# An antibody Fv against a grass reverse transcriptase zinc-binding domain protein

The starting design was an antibody Fv set against a helix and the adjoining loop of a reverse transcriptase zinc-binding domain-containing protein from the PACMAD clade of grasses. All structures and binding effects here were computed, and none was measured.

Target sequence: MECQTSISGDASSGQYSSKSTYDMLFLGSTSFGAFERVWKSWAPSKCSFFLWLAMHSRCWTADRLAKRGLPHPIACPLCDQEEETIQHLLISCVFARQFWYLLLRRSGLPNLSPDNALCSLKDWWSRAVEKVPRDLQSGFNSLVILGAWSLWRHRNDCVFNGRSPSLASVLTLAGDELRMWCLAGAKRLNLLSAVVFVFDPG

Starting design: VH: EVQLVESGGGLVQPGGSLRLSCAASGFTLDGIEMNWVRQAPGKGLEWVGFIVAFGPFSTTEYSTSVKGRFTISRDNSKNTLYLQMNSLRAEDTAVYYCARVDYRSMRYFWGQGTLVTVSS VL: DIQMTQSPSSLSASVGDRVTITCRASSSVYSVHWYQQKPGKAPKLLIYDTSTLESGVPSRFSGSGSGTDYTLTISSLQPEDFATYYCQQNLFVPPTFGQGTKLEIK

Structure prediction before any mutation:
Amino acid sequence: MECQTSISGDASSGQYSSKSTYDMLFLGSTSFGAFERVWKSWAPSKCSFFLWLAMHSRCWTADRLAKRGLPHPIACPLCDQEEETIQHLLISCVFARQFWYLLLRRSGLPNLSPDNALCSLKDWWSRAVEKVPRDLQSGFNSLVILGAWSLWRHRNDCVFNGRSPSLASVLTLAGDELRMWCLAGAKRLNLLSAVVFVFDPG
Amino acid sequence: EVQLVESGGGLVQPGGSLRLSCAASGFTLDGIEMNWVRQAPGKGLEWVGFIVAFGPFSTTEYSTSVKGRFTISRDNSKNTLYLQMNSLRAEDTAVYYCARVDYRSMRYFWGQGTLVTVSS
Amino acid sequence: DIQMTQSPSSLSASVGDRVTITCRASSSVYSVHWYQQKPGKAPKLLIYDTSTLESGVPSRFSGSGSGTDYTLTISSLQPEDFATYYCQQNLFVPPTFGQGTKLEIK
């Protein structure tokens, strides 16, 4: 109880100057950008919560299970090439990069795909959204949450149900979710250049 | 310098098969969308299909006119793109181009083309 | 599928003329590319992203447009500009081309 209220009593108390206030506001502004994209975009609450955990590397991937001495896969369950971290799973994994390329290719935004294996989810998202026409940015943010959620669901299907990784399966999953989100009221997602029509699973 | 050189064209009878190659230099195929586009004599450009592959994962898409008869593949060790054409028809007669897609603008860099003639 | 419709299908013009070729998409495509093709040769990129000149392309070529309506302009036609011109959208699958515009020099 008292520890939260007395933490600011550190000997540097004379450091709360106008400069310190600017630093706090600037940091809050950066956090607010990521916060806004996750929580203000149209997505089911569970998908937004997953995305927030993923941006803070708090998802239960193989690297976190290993740290706790729990059974874990040796390599990423999607690509079987590198250790699974949440940033690898969602961004740098060759399976994930193929998925993002195809999802965005069919959404009319193929040049926004992750192209740098060193990118974090947060960094990639913040740079990519700047390249989207302003009236489409809200729908793009929803699509990012949808895509990341679809990768996570497919990863869990592979880990817990013994399925082999399948781009056709994850694209079908994403297309079905896209249709459902648009029907449920994701109007800005629906504006993204007839996105519903480009995700015919065929 | 990016270069694409198609080969393997020729005369083939209807119902026959032919395999085209596209040798790429100046870039590696991994992570690059590669397209086949054809042009019938005196006609416009018609997209045939594409392949994109990251590591072991590949995806192909085909125009409805060739789906089920044509197969696009790649060999990264030879840096070569292939178009396997089966059940060929007279309307498949065309110059076949391979094209590399620049991911920033999605513009094509074209090969020189190879002629396929399907005739009895 | 997004259809790309070029106008005119062909035209004749004299050296020095200003020539405009249009390309209309059946739905909004964000950007188009323009290719030049001379007889017996592969298509050559002139303009990408609607208005950006490819390296080595003369400044007499320009592109403009947005949404569904796009144009290629040659400000002062030269003898080497005899060719067929194609527009392309490639942001959506399948990629689609205009049917072509044959430019003949009088």

Binder residues carry H: or L: for the heavy or light chain, and target residues have no prefix. Numbering is sequential along each chain.

CDR-H2 lay along the helix from V94 to L102. Farther along, the target's R105 was surrounded by H:E33, H:M106, L:N90 and L:V93, while the framework residue H:E61 paired with R106. CDR-L3 also covered the stretch from S107 to P110. Each variant was built on the working design, the best so far, and compared with it.

## The helix face and the adjoining loop

The first variant was H:E33M, in CDR-H1, where the glutamate hydrogen-bonded to Y101 and formed a salt bridge with R105. Predicted binding was sharply reduced, and the model could not place the binder reliably. Methionine has similar reach but no charge, so losing the carboxylate was the likely cause.

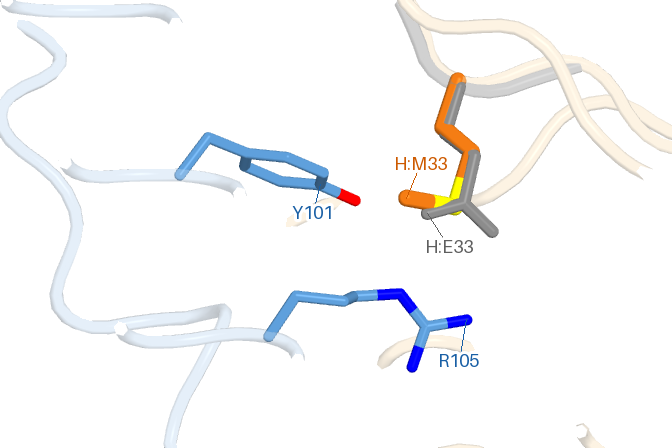
H:E33M laid onto the earlier pose beside Y101 and R105, with the old side chain gray, the new one orange and target residues blue. Only one of the repeated predictions is pictured each time, with dashes for its possible hydrogen bonds; only those that persist from model to model count as bonds in the text.

H:F54S replaced a CDR-H2 ring that rested against R97, Q98 and Y101, at a position whose backbone hydrogen-bonded to Q98. The variant ranked far worse, again without a dependable pose. Serine was presumably too small and polar to cover this stretch of helix.

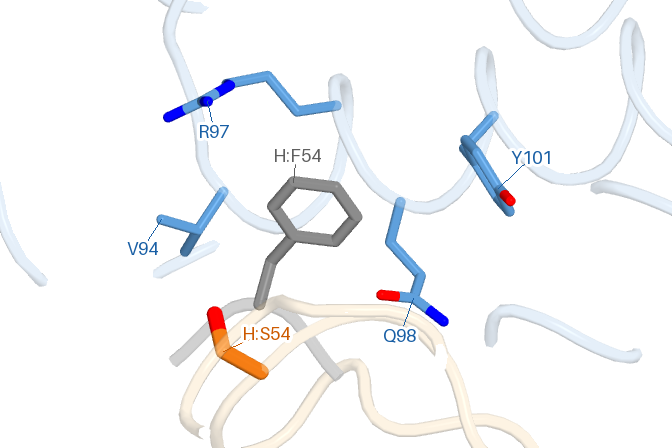
H:F54S laid onto the earlier pose, with target residues V94, R97, Q98 and Y101.

In CDR-L3, L:L91F changed a leucine lying against G108 and P110. Predicted affinity rose, and the substitution entered the working design. The ring kept the same partners, while new contacts appeared between H:F50 and R105, H:M106 and N111, and L:Y30 and G108. The larger side chain may have settled the surrounding loops more snugly on the target.

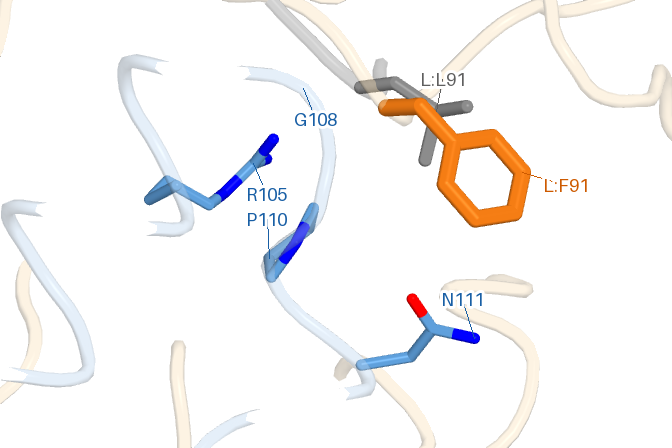
L:L91F with target residues R105, G108, P110 and N111.

H:F54I returned to the phenylalanine, which now touched V94 as well as R97, Q98 and Y101. By the model, this variant was much less likely to bind. Isoleucine still met V94, R97 and Q98, but lost Y101 and the backbone hydrogen bond, and the contacts of H:F57 with Q98 and H:M106 with N111 also disappeared. Hydrophobicity alone did not seem to be enough.

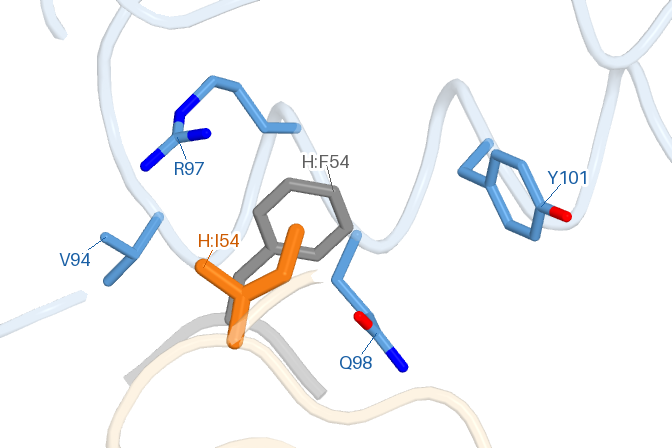
H:F54I with target residues V94, R97, Q98 and Y101.

H:Y103V altered a CDR-H3 tyrosine that leaned on N111 and S113 and hydrogen-bonded to the S113 backbone. Predicted binding improved, and the valine was carried forward. It only grazed Y101, P110 and N111, and both H:R104 and H:M106 lost interactions with N111, although L:F91 gained a backbone hydrogen bond to R105. The contacts did not readily explain the gain; perhaps the broad ring had fitted awkwardly.

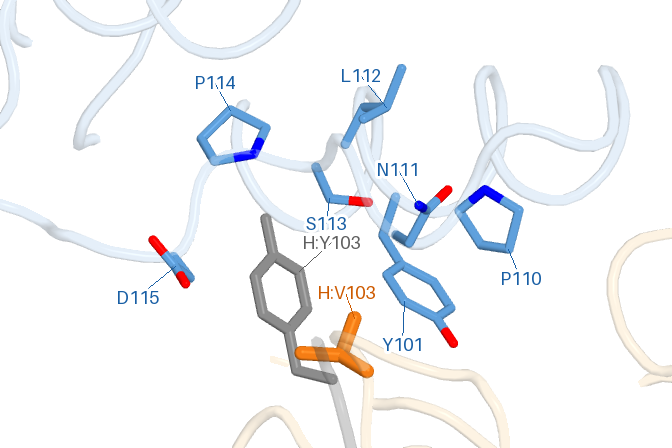
H:Y103V with Y101 and the target segment from P110 to D115.

## CDR-H2 and its surroundings

H:F50I exchanged a phenylalanine that lay against R105. Predicted affinity fell steeply. Isoleucine hardly reached the arginine, and H:F57 lost its contact with C79. An aromatic face suits the flat, charged end of arginine, and this one may also have supported the rest of CDR-H2.

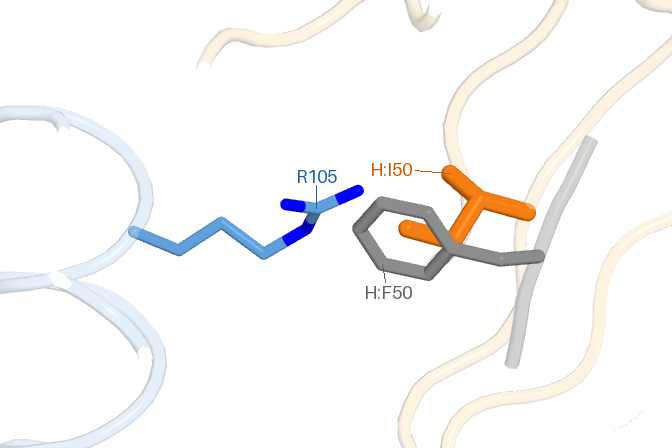
H:F50I with target residue R105.

The serine replaced in H:S58Q made only glancing contact with Q98. Predicted binding was essentially unchanged, so the working design kept serine. Glutamine engaged Q98 no more closely, suggesting that this side chain mattered little.

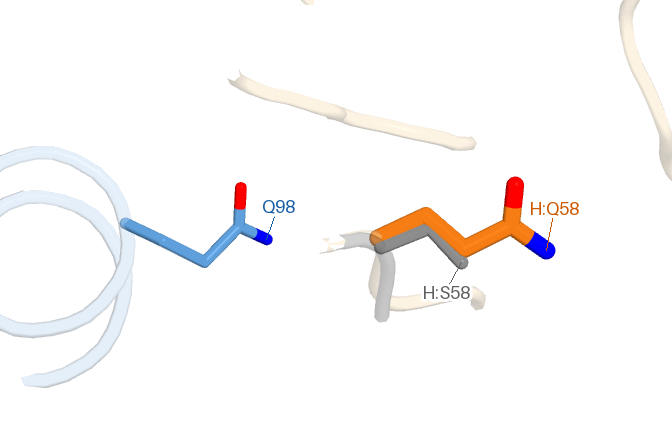
H:S58Q with target residue Q98.

H:F57A+H:R104K combined two heavy-chain substitutions. The phenylalanine covered C79, V94, F95, Q98 and L167, whereas the arginine just brushed N111. The pair ranked worse. Alanine retained only a faint contact with Q98, while lysine formed a salt bridge with D115 but came close to the like charge of K131. Uncovering the largely hydrophobic patch was a plausible cost, though neither substitution was tested alone.

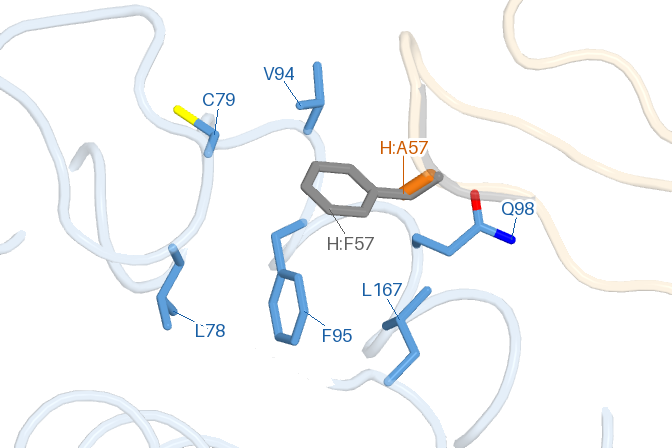
H:F57A with target residues L78, C79, V94, F95, Q98 and L167.

H:P56A+L:F91T changed a proline that skimmed V94, and a phenylalanine that touched N111 and hydrogen-bonded through its backbone to R105. Together they were predicted to weaken binding. Alanine made no lasting contact and threonine met only G108. The backbone bonds from positions L:90 and L:91 to R105 were lost, as was a contact between L:Y30 and P133. This fitted a preference for bulk at L:91, but removing the proline could also have loosened CDR-H2.

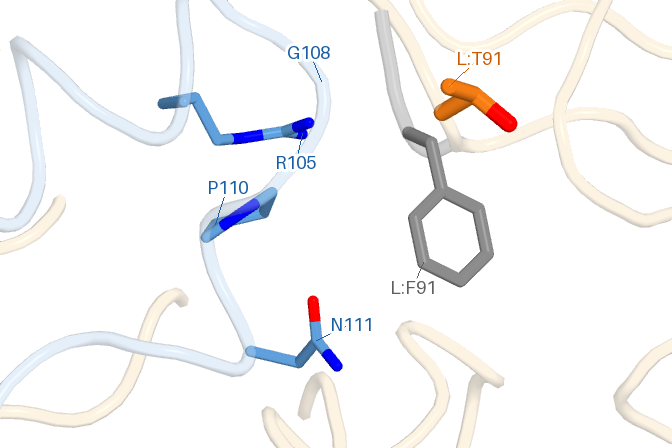
L:F91T with target residues R105, G108, P110 and N111.

With H:F54L, leucine took the place of the ring spanning V94, R97, Q98 and Y101. Predicted binding was reduced, though less severely than with serine or isoleucine. Leucine held only V94 and R97, and the neighbours rearranged. H:V52 reached L102, H:F57 traded its packing with Q98 for a backbone hydrogen bond, and the bonds from H:T59 to Q98 and L:F91 to R105 broke. Neither aliphatic replacement reached Y101, which suggested that the site needed the ring's length and flatness.

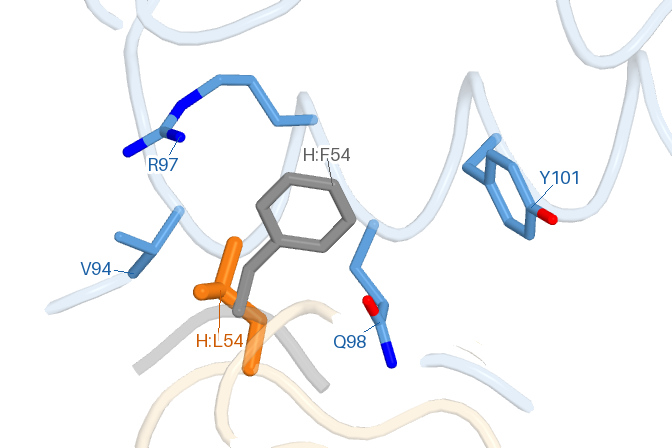
H:F54L with target residues V94, R97, Q98 and Y101.

## CDR-L3 and the R105 site

L:F92Y added a hydroxyl to a ring touching G108, V195 and V196. The variant ranked about level with the working design and was not adopted. Tyrosine kept only G108, so the valine contacts may have contributed little.

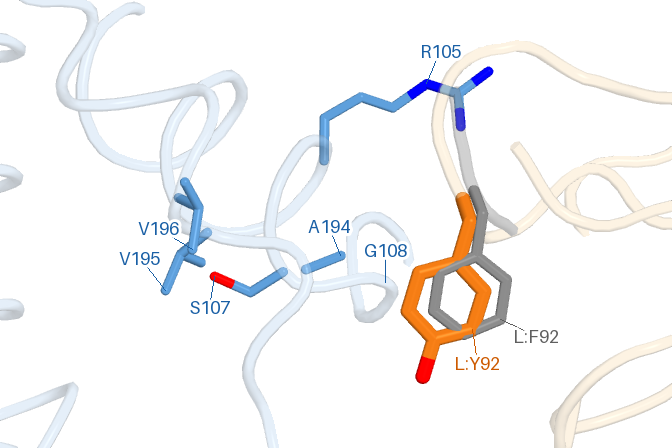
L:F92Y with target residues R105, S107, G108, A194, V195 and V196.

In H:A53Y+L:N90I, the original alanine lay at the fringe of Q98, and the asparagine hydrogen-bonded to R105 through both backbone and side chain. The model made this combination less likely to bind. Tyrosine remained peripheral to Q98, and isoleucine preserved only the backbone bond. Losing a polar partner for R105 may have been responsible, but an effect of the bulky tyrosine could not be excluded.

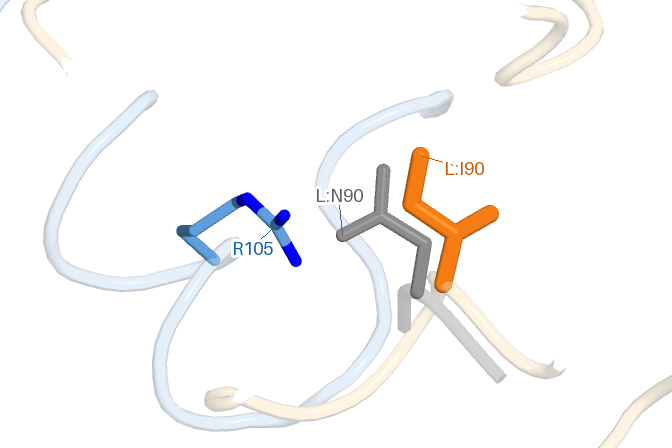
L:N90I with target residue R105.

H:E33S shortened the glutamate that rested against Y101, hydrogen-bonded to it and paired with R105. It was predicted to weaken binding greatly, and no trustworthy pose emerged. Since neither a small polar residue nor the longer methionine could stand in, the position probably required a negative charge within reach of R105.

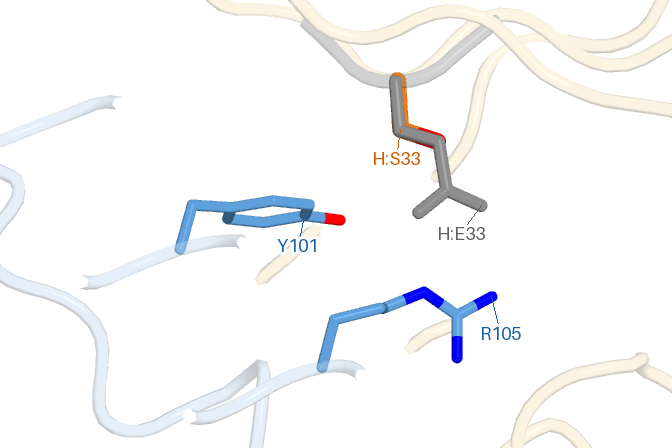
H:E33S laid onto the earlier pose, with target residues Y101 and R105.

## CDR-L1 and CDR-H3

L:S28E put an acid in place of a CDR-L1 serine with no persistent target contact. Predicted affinity stayed about the same, and the serine remained. The glutamate also found no partner, and presumably faced solvent.

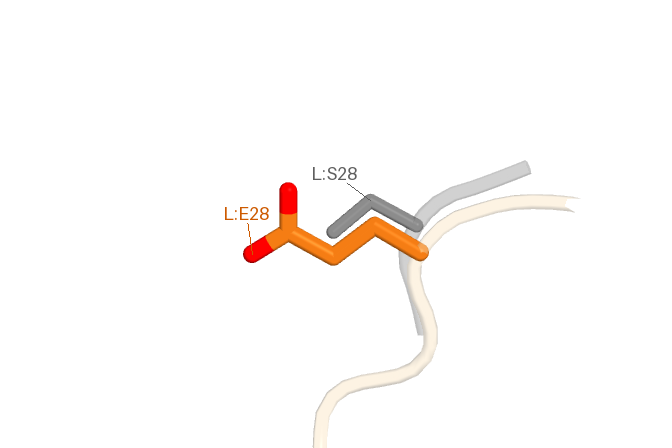
L:S28E, with no target residue near enough to be drawn.

H:V103K+L:Y30R replaced the valine that grazed Y101, P110 and N111, and a tyrosine lying against G108, L109, P133 and L136. This variant ranked better and became the working design. Lysine ran alongside Y101, hydrogen-bonded to the backbone and side chain of S113, and formed a salt bridge with D115. Arginine gave up the tyrosine's packing for a hydrogen bond to the G108 backbone. A slender, flexible cation may have reached the polar loop without the bulk of the original H:Y103 ring, although the gain could not be assigned to either substitution.

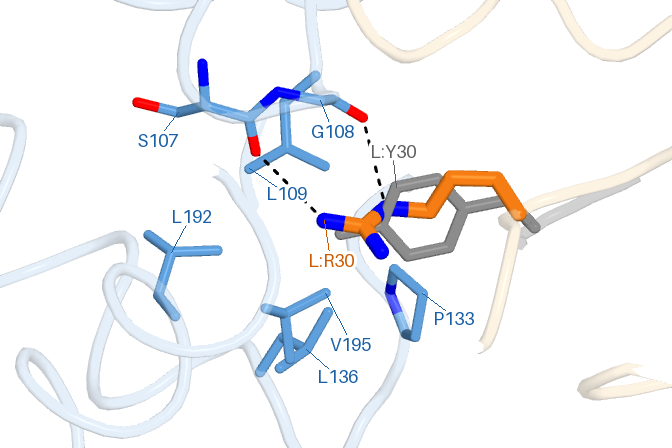
L:Y30R with target residues S107, G108, L109, P133, L136, L192 and V195.

## The resulting complex

That variant was the best overall, differing from the start by H:Y103K+L:Y30R+L:L91F. It ranked far better than the starting design, and its interface was predicted with confidence.

Final design: VH: EVQLVESGGGLVQPGGSLRLSCAASGFTLDGIEMNWVRQAPGKGLEWVGFIVAFGPFSTTEYSTSVKGRFTISRDNSKNTLYLQMNSLRAEDTAVYYCARVDKRSMRYFWGQGTLVTVSS VL: DIQMTQSPSSLSASVGDRVTITCRASSSVRSVHWYQQKPGKAPKLLIYDTSTLESGVPSRFSGSGSGTDYTLTISSLQPEDFATYYCQQNFFVPPTFGQGTKLEIK

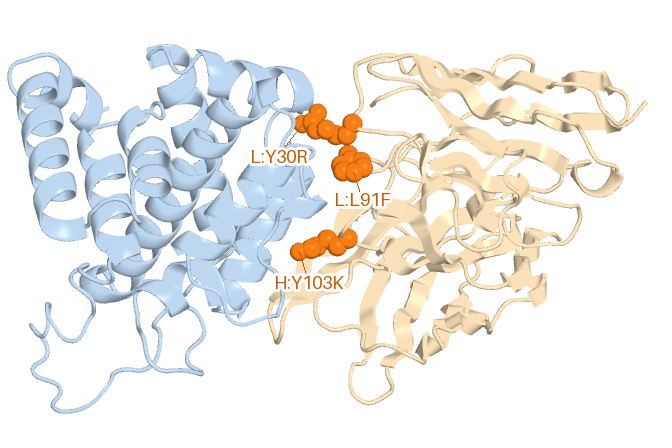
The whole final complex, with the target pale blue, the binder pale orange and the side chains that differ from the start as orange spheres.

## What this target wants

The predictions favored a binder organized around R105 and the helix face bearing Q98 and Y101. The clearest needs were glutamate at H:33 to engage Y101 and R105, phenylalanine at H:50 against R105, and phenylalanine at H:54 to span V94 through Y101. Evidence from paired substitutions also supported, less firmly, a large hydrophobic residue at H:57 and a hydrogen-bonding side chain at L:90.

Along the adjoining loop, the model preferred phenylalanine to leucine at L:91 and valine to tyrosine at H:103. It ranked higher still the combination of lysine at H:103, reaching S113 and D115, with arginine at L:30 beside the G108 backbone. The substitutions tried at H:58, L:28 and L:92 made little predicted difference. What the predictions argued against most strongly was neutralizing H:E33 or replacing the rings at H:50 and H:54, even with other hydrophobic side chains.